User: The target is a DUF4250 domain-containing protein from Clostridium.

Target sequence (residues unprefixed): MIIDKDQIRNMNPYILLSLVNTKLRDEFENLKDFCKTYDLKEDEIITKMKTIDYKYDSEINQFTSI

Starting antibody Fv (heavy chain H: and light chain L:, each numbered sequentially): VH: EVQLVQSGAEVKKPGESLKISCKGSGYNFASYPYGWVRQMPGKGLEWMGIIDPRDSIIRYSPSFQGQVTISADKSITTAYLQWSSLKASDTAMYYCARPDRYTRNGAFALWGQGTLVTVSS VL: DIVMTQTPLSSPVTLGQPASISCRSSQSLLELNPLKPLSWLQQRPGQPPRLLIYEISNRFSGVPDRFSGSGAGTDFTLKISRVEAEDVGVYYCMQKLGSRSTFGGGTKVEIK

In silico complex, binder last:
């Protein structure tokens, strides 16, 4: 699956959360490297996750809920 | 070792203010949100709200919005639940809880022992 | 808000026999959050709640394997395969969407 800005805007935020957290766990050391690989802006992912009250936790490299 | 320890039981009169506490120890307090749960005598559990101490974001249940204040002080690793004017109907057991870091949904894995609040004339 | 409805309110059970507790949500939980936002708590008499099951079916640390969870859509079930005396208490389902949670009304399990 290709991840891009249009998918981020239109995807169910919980599905996006699941996709991003899986990639962070298995393939990337941090959110920055993930975003570089897919040519995405961190702020857009962070903002989308805030709509469901999820925040990036760099200590475990995952988005976690409030 | 990893625990939430709540302040002791309170006996109050209607109209008095009250602030009860939930102290986290044995871990990085600011890395977790803290929820408050009410249990009236003989009744079930009610979610009151939650605070994230990292940025002080607070969410209230609609039933409790404007009725209580949730806060936290990172410097002493403590979350608070507070009333400006208690009512007899506030008589209940109050629990704090936080999620386990490794559950994706934020299920409440760690619970305080509870604080019994009794409000009577 | 999502309403969580538990049945039965009370479940008297003979020692060693199974118990089954149902929880129904007012909206499909998995359509709203595919990350399985349903958990089960146990509250023994005089104790705080403790987590039993998270993500519908995952047993939390220290929970005996006689406890199992299942469900999809709006219907969720907690089963105790063989009830023991220590299982007496009230069981709650809980949903969490984002930061917000709601509990079911509780089911009391007791020995008859």
């Amino acid at each position: 699956m290709i991840i891009d800005k249009d998918q981020i805007r239109n995807m169910n935020p919980y599905i996006l959360l699941s996709l991003v957290n899986t990639k962070l766990r298995d393939e990337f050391e941090n959110l920055k490297d993930f975003c570089k690989t897919y040519d995405l802006k961190e702020d857009e992912i962070i903002t989308k996750m805030k709509t469901i009250d999820y925040k990036y936790d760099s200590e475990i490299n995952q988005f976690t809920s409030i | 070792e990893v625990q939430l320890v709540q302040s002791g039981a309170e006996v109050k009169k209607p109209g008095e203010s009250l602030k009860i506490s939930c102290k986290g120890s044995g871990y990085n307090f600011a890395s977790y949100p803290y929820g408050w749960v009410r249990q009236m005598p003989g009744k079930g559990l009610e979610w009151m709200g939650i605070i994230d101490p990292r940025d002080s974001i607070i969410r209230y249940s609609p039933s409790f919005q404007g009725q209580v204040t949730i806060s936290a002080d990172k410097s002493i690793t403590t979350a608070y639940l507070q009333w400006s004017s208690l009512k007899a109907s506030d008589t209940a057991m109050y629990y704090c809880a936080r999620p386990d870091r490794y559950t994706r949904n934020g299920a409440f894995a760690l619970w305080g022992q509870g604080t019994l609040v009794t409000v009577s004339s | 808000d999502i309403v969580m409805t538990q049945t039965p309110l009370s479940s008297p059970v003979t020692l060693g026999q199974p118990a089954s507790i149902s929880c129904r949500s007012s909206q499909s939980l998995l359509e709203l959050n595919p990350l399985k936002p349903l958990s089960w708590l146990q509250q023994r008499p005089g104790q705080p709640p403790r987590l039993l099951i998270y993500e519908i079916s995952n047993r939390f640390s220290g929970v005996p394997d006689r406890f199992s969870g299942s469900g999809a859509g709006t219907d969720f079930t907690l089963k105790i395969s063989r009830v023991e005396a220590e299982d007496v208490g009230v069981y709650y389902c809980m949903q969490k969407l984002g930061s917000r949670s709601t509990f079911g009304g509780g089911t009391k399990v007791e020995i008859k």

Every structure and every effect on binding here is computed rather than measured.

Hypothetically, would H:I50R with L:N33V make this binder worse or better?

Model: Worse, by prediction, so the starting design is the current lead. In it, H:I50 in CDR-H2 rests against target I66, and L:N33 in CDR-L1 against target Y14. The variant cannot be placed reliably, so its contacts are unknown. A long, charged arginine may be a poor neighbour for I66, but either swap could be responsible.

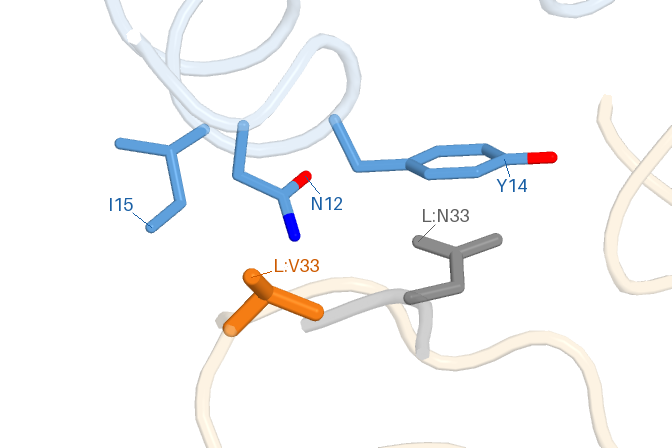
L:N33V laid onto the earlier pose, with the old side chain gray, the new one orange, and target N12, Y14 and I15 blue. Here and below, any dashes link polar atoms that lie close in one sampled model; only those that persist from model to model count as bonds in the text.

User: Give me a call on L:N33H: keep, cut, or indifferent?

Model: Indifferent; predicted binding is about flat, and the current lead stays. Asparagine lies against target Y14, whereas histidine finds no lasting partner. The backbone hydrogen bond from L:G98 to Y14 also goes, which suggests that neither contact matters much in this design.

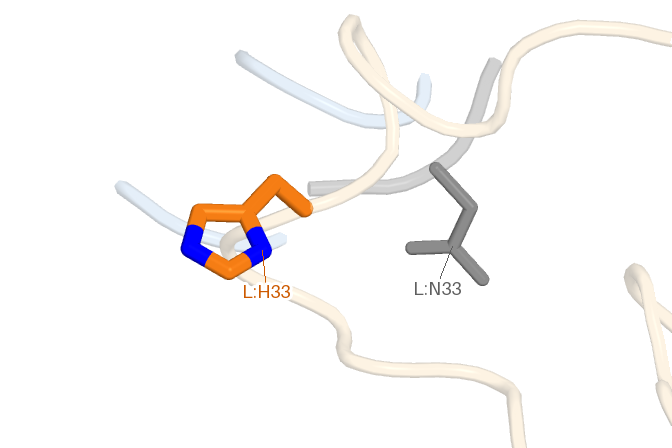
L:N33H with the old binder laid onto the new pose and no target residue near enough to draw.

User: Does L:L97I do anything to binding at all?

Model: Yes, it greatly strengthens predicted binding, and this variant becomes the current lead. Leucine at this CDR-L3 position only grazes target Y14, while isoleucine, which branches closer to the backbone, packs against it. H:R104 also gains packing and a hydrogen bond with target Q62, and L:N33 a hydrogen bond to Y54, although L:G98 loses its bond to Y14. The new shape may seat both chains better.

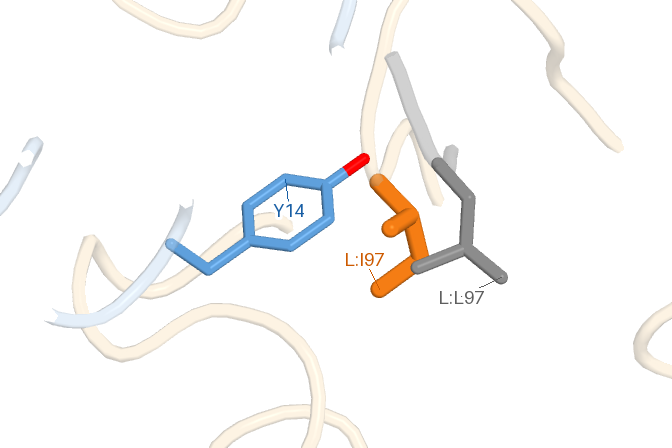
L:L97I beside target Y14.

User: Would H:R54E together with H:D55E make binding worse or better?

Model: Better, as modelled, and both swaps join the current lead. In CDR-H2, H:R54 has no stable contact, but H:E54 forms a salt bridge with target K55. The longer H:E55 moves its salt bridge from K55 to K50 and lies against K55 and I66. Elsewhere, backbone hydrogen bonds form to target K55 and Y14, while others to S65 disappear. An acidic loop plausibly suits these lysines, though the credit cannot be divided between the swaps.

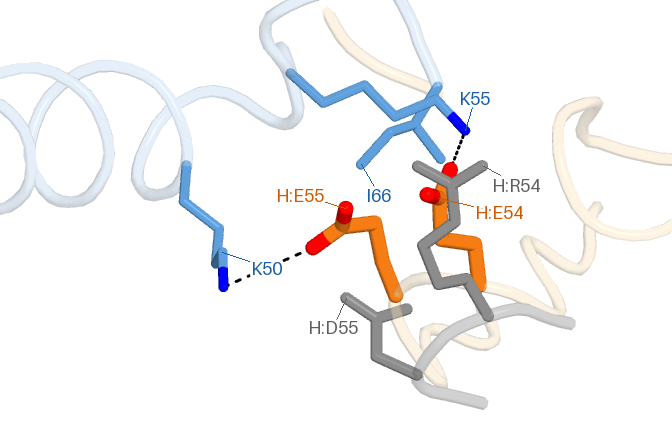
H:R54E and H:D55E with target K50, K55 and I66.

User: Keep, cut, or indifferent on L:N33L plus L:I97Y?

Model: Cut; predicted binding worsens. L:N33 touches target Y14 and hydrogen-bonds to Y54, and leucine, lacking the polar amide, holds neither contact. L:Y97 still meets Y14, but neighbouring L:G98 loses its backbone bonds to Y14 and S65. The cost could come from the missing amide, the bulkier ring or both.

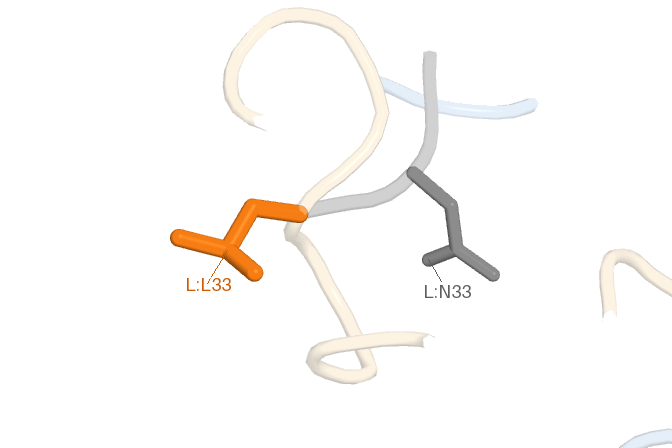
L:N33L with the old binder laid onto the new pose and no target residue within drawing range.

User: Does H:P33R affect binding?

Model: Yes, it is predicted to weaken it sharply, so it is dropped. This CDR-H1 proline sits against target I66. Arginine keeps that contact and hydrogen-bonds to T64, but brings a positive charge up against K55. The bonds from H:S31 to K55 and H:R104 to Q62 vanish. Both bulk and repulsion are plausible causes.

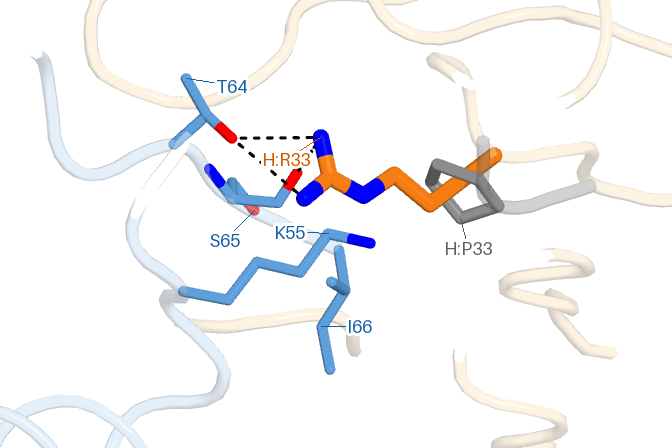
H:P33R with target K55, T64, S65 and I66.

User: Hypothetically, is the binder worse or better with L:S99Q?

Model: Far worse in the prediction, so serine stays. This small CDR-L3 residue hydrogen-bonds to target D53 and nestles against D53 and I66. Glutamine reaches the backbone of T51 and still touches D53, but gives up the D53 bond and the I66 contact. L:I97 also leaves Y14, and L:G98 loses its backbone bonds, suggesting that the extra length displaces the loop.

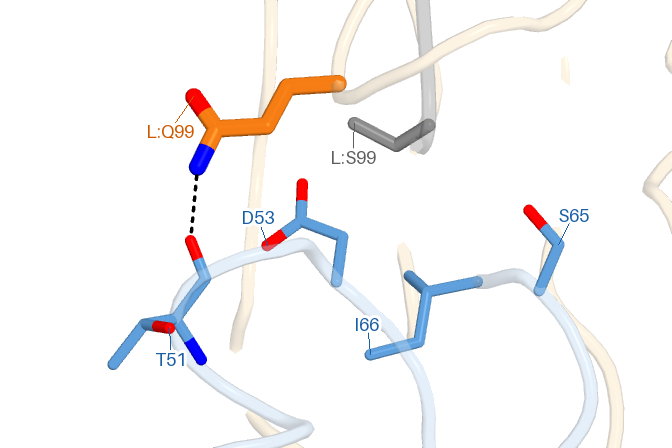
L:S99Q with target T51, D53, S65 and I66.

User: What is your call on L:S99R: keep, cut, or indifferent?

Model: Cut; computed binding worsens greatly. Arginine forms a salt bridge with target D53 and bonds to the T51 backbone. Yet, as with glutamine, this position loses I66, and L:I97 and L:G98 lose their contacts with Y14. A complementary charge apparently cannot make up for losing serine's close fit.

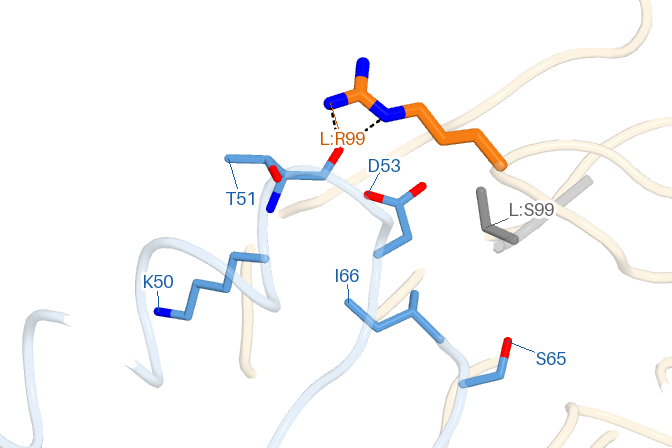
L:S99R with target K50, T51, D53, S65 and I66.

User: Does H:D52E do anything to binding?

Model: Yes, it weakens it in the model, so aspartate stays. Either acid forms a salt bridge with target K55 and touches I66. With glutamate, however, nearby H:E55 no longer packs against those residues, and the backbone bonds to S65 rearrange. The added methylene may crowd CDR-H2.

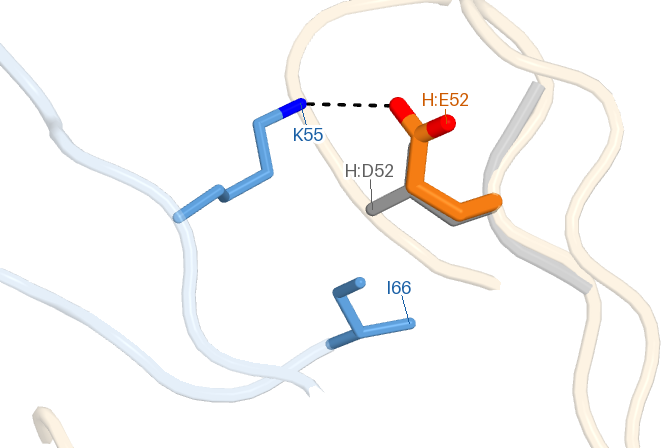
H:D52E with target K55 and I66.

User: Would H:G106Y with L:S99G leave the binder worse or better?

Model: Much worse, by prediction, and neither is kept. H:G106 in CDR-H3 brushes target S65, and tyrosine finds no steady partner. L:G99 lacks serine's hydroxyl, losing the D53 hydrogen bond and most of the contact with D53 and I66. H:R104 also ends up near the like charge of K55. Either swap could account for the drop.

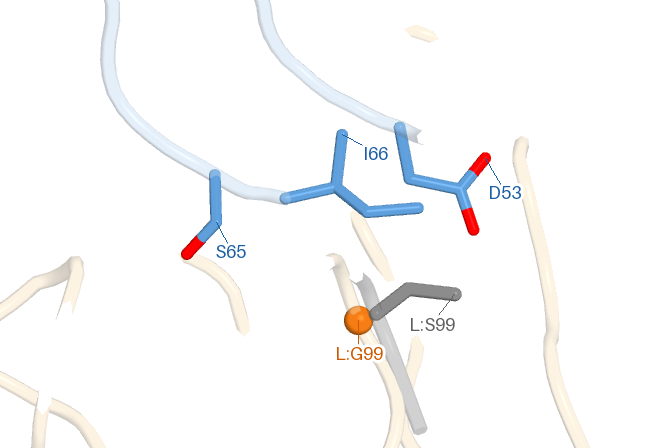
L:S99G with target D53, S65 and I66.

User: Give me a call on L:K96Y.

Model: Cut; expected binding is far worse. This CDR-L3 lysine hydrogen-bonds to target S65 and the backbone of I66. The tyrosine variant has no dependable pose, so its contacts cannot be read. A rigid ring is probably a poor substitute for a flexible chain tipped with a charged hydrogen-bond donor.

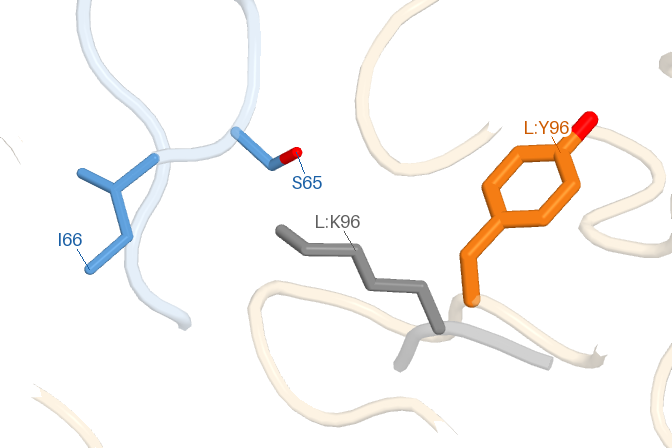
L:K96Y with target S65 and I66.

User: Do H:G106S and L:P34A together change binding at all?

Model: Yes, they weaken predicted binding severely, and the current lead stands. L:P34 in CDR-L1 lies against Y14 and S18 on a target helix, while alanine only skims S18. H:S106 loses glycine's faint touch on S65, and H:R104 again approaches K55. That shift appears in both variants replacing H:G106, hinting that glycine helps shape CDR-H3, but neither tests it alone.

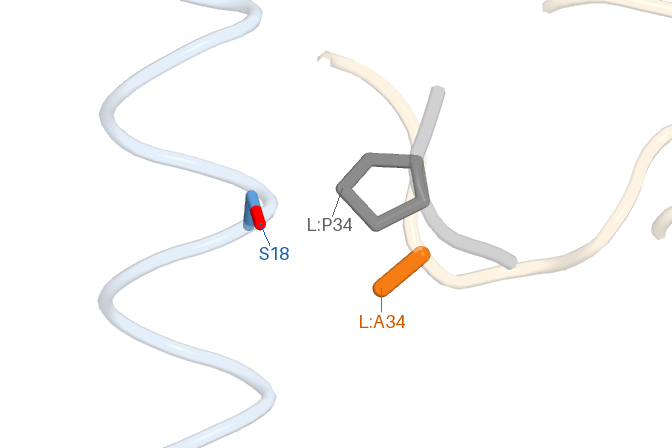
L:P34A beside target S18, with the old binder laid onto the new pose.

User: Hypothetically, would H:P33F plus H:Y102F be worse or better?

Model: Far worse, as computed, so both are dropped. H:F102 meets target I60 just as tyrosine does. H:F33 spreads over K55, S65 and I66, but H:D52 and H:E55 lose I66, and H:S31 loses its bond to K55. The resemblance to H:P33R suggests trouble with bulk even without charge, though H:Y102F may contribute.

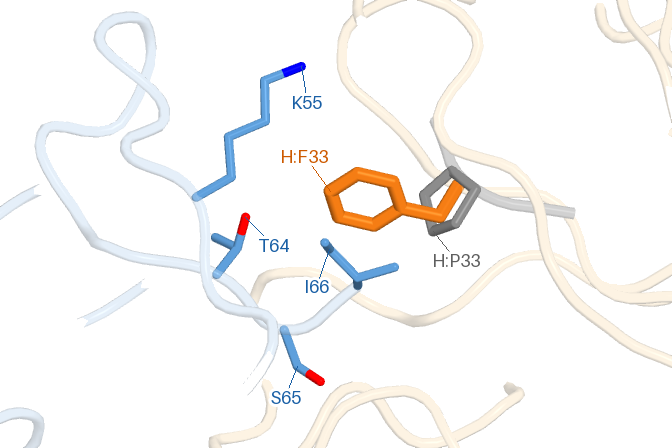
H:P33F with target K55, T64, S65 and I66.

User: Keep, cut, or indifferent on H:R59N?

Model: Cut; modelled binding worsens. This CDR-H2 arginine forms a salt bridge with target D53, which the shorter, neutral asparagine replaces with a hydrogen bond. Other contacts hold, so the charge pairing itself seems to matter.

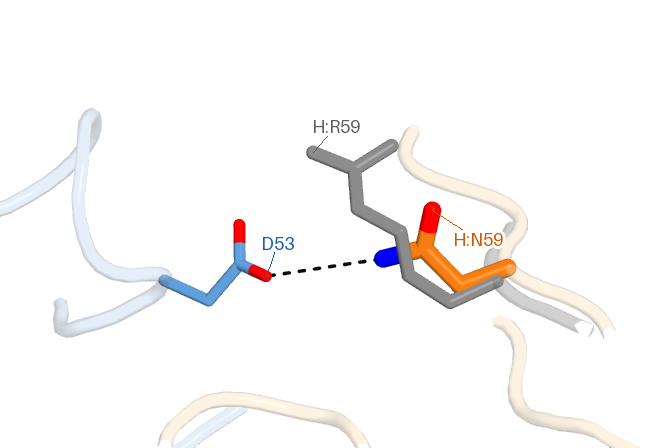
H:R59N beside target D53.

User: Does H:N105T make any difference to binding?

Model: Yes, it strengthens predicted binding and enters the current lead. Asparagine in CDR-H3 hydrogen-bonds to target Y54, whereas threonine only brushes Y54 and S65. H:R104 also loses contact with T64, and L:G98 its bond to Y14. The contacts do not explain the gain; threonine's branched side chain might favor a useful loop shape.

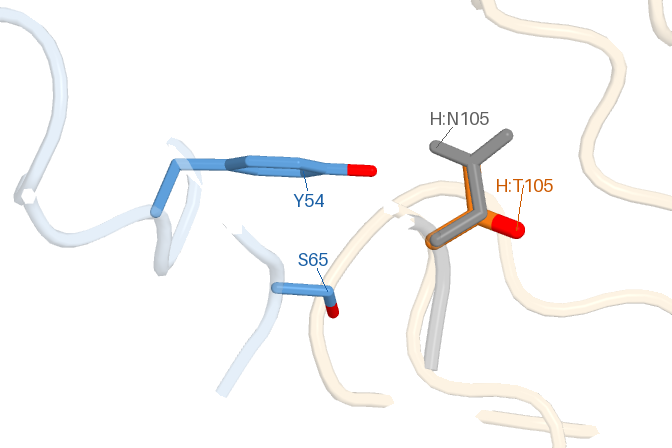
H:N105T with target Y54 and S65.

User: With H:T105 in place, would H:P33R be worse or better?

Model: Far worse in this prediction too, so proline stays. Arginine retains the I66 contact and now bonds to the backbone of target S65, but still presses its charge against K55. H:S31 again loses K55 and H:E55 loses I66, consistent with limited room here.

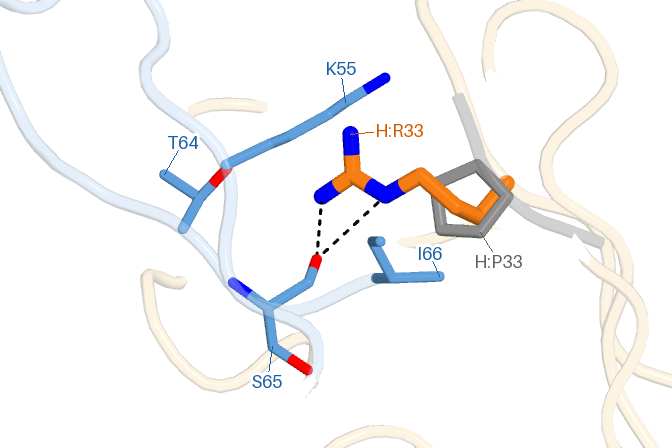
H:P33R with target K55, T64, S65 and I66.

User: And your call on H:I57Q?

Model: Cut; predicted binding worsens. This CDR-H2 isoleucine rests on target K50 and I66. Glutamine trades that packing for a hydrogen bond to D53, while H:E55 loses its packing on K55 and I66, and H:S31 its bond to K55. A nonpolar surface seems more useful here than another polar link.

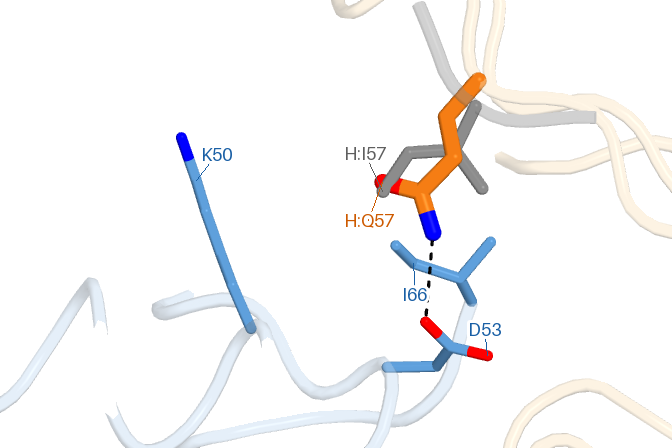
H:I57Q with target K50, D53 and I66.

User: Which variant ranks best overall, and what does this target want from a binder?

Model: The best carries L:L97I, H:R54E, H:D55E and H:N105T. It is predicted to bind far better than the start, with a confidently modelled interface.

Its sequence: VH: EVQLVQSGAEVKKPGESLKISCKGSGYNFASYPYGWVRQMPGKGLEWMGIIDPEESIIRYSPSFQGQVTISADKSITTAYLQWSSLKASDTAMYYCARPDRYTRTGAFALWGQGTLVTVSS VL: DIVMTQTPLSSPVTLGQPASISCRSSQSLLELNPLKPLSWLQQRPGQPPRLLIYEISNRFSGVPDRFSGSGAGTDFTLKISRVEAEDVGVYYCMQKIGSRSTFGGGTKVEIK

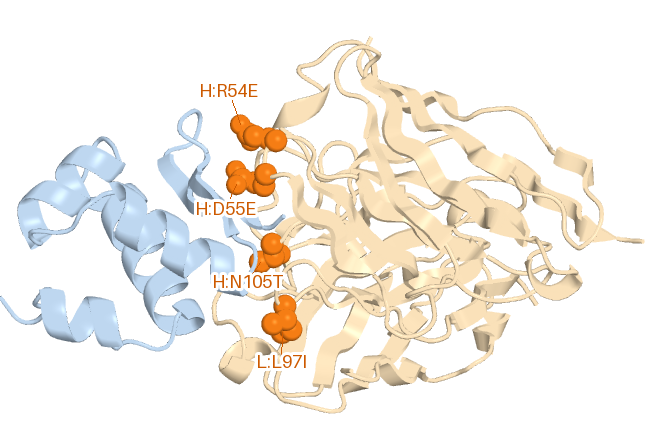
The whole final complex, with the target pale blue, the binder pale orange and side chains that differ from the start as orange spheres.

The predictions favor matched charges: acids at H:52, H:54 and H:55 facing target K55 and K50, with the shorter aspartate at H:52, and arginine at H:59 facing D53. Around target I66 they favor compact or nonpolar side chains, namely H:P33, H:I57 and L:S99, whose hydroxyl can also bond to D53. L:K96 supplies hydrogen bonds to S65 and the I66 backbone.

On the target helix, they favor isoleucine at L:97 against Y14, with L:N33, L:P34 and L:L35 together covering Y14, L17 and S18. In CDR-H3 they prefer threonine to asparagine at H:105. There H:R101 pairs with target D57, H:Y102 meets I60 and H:R104 bonds to Q62, though no variant isolates these three.

The predictions argue against bulk at H:33, long side chains at L:99, tyrosine at L:96, positive charge beside target K55 and, less certainly, replacing H:G106. They give little reason to add a hydrogen bond or salt bridge at the expense of packing around target I66 and Y14.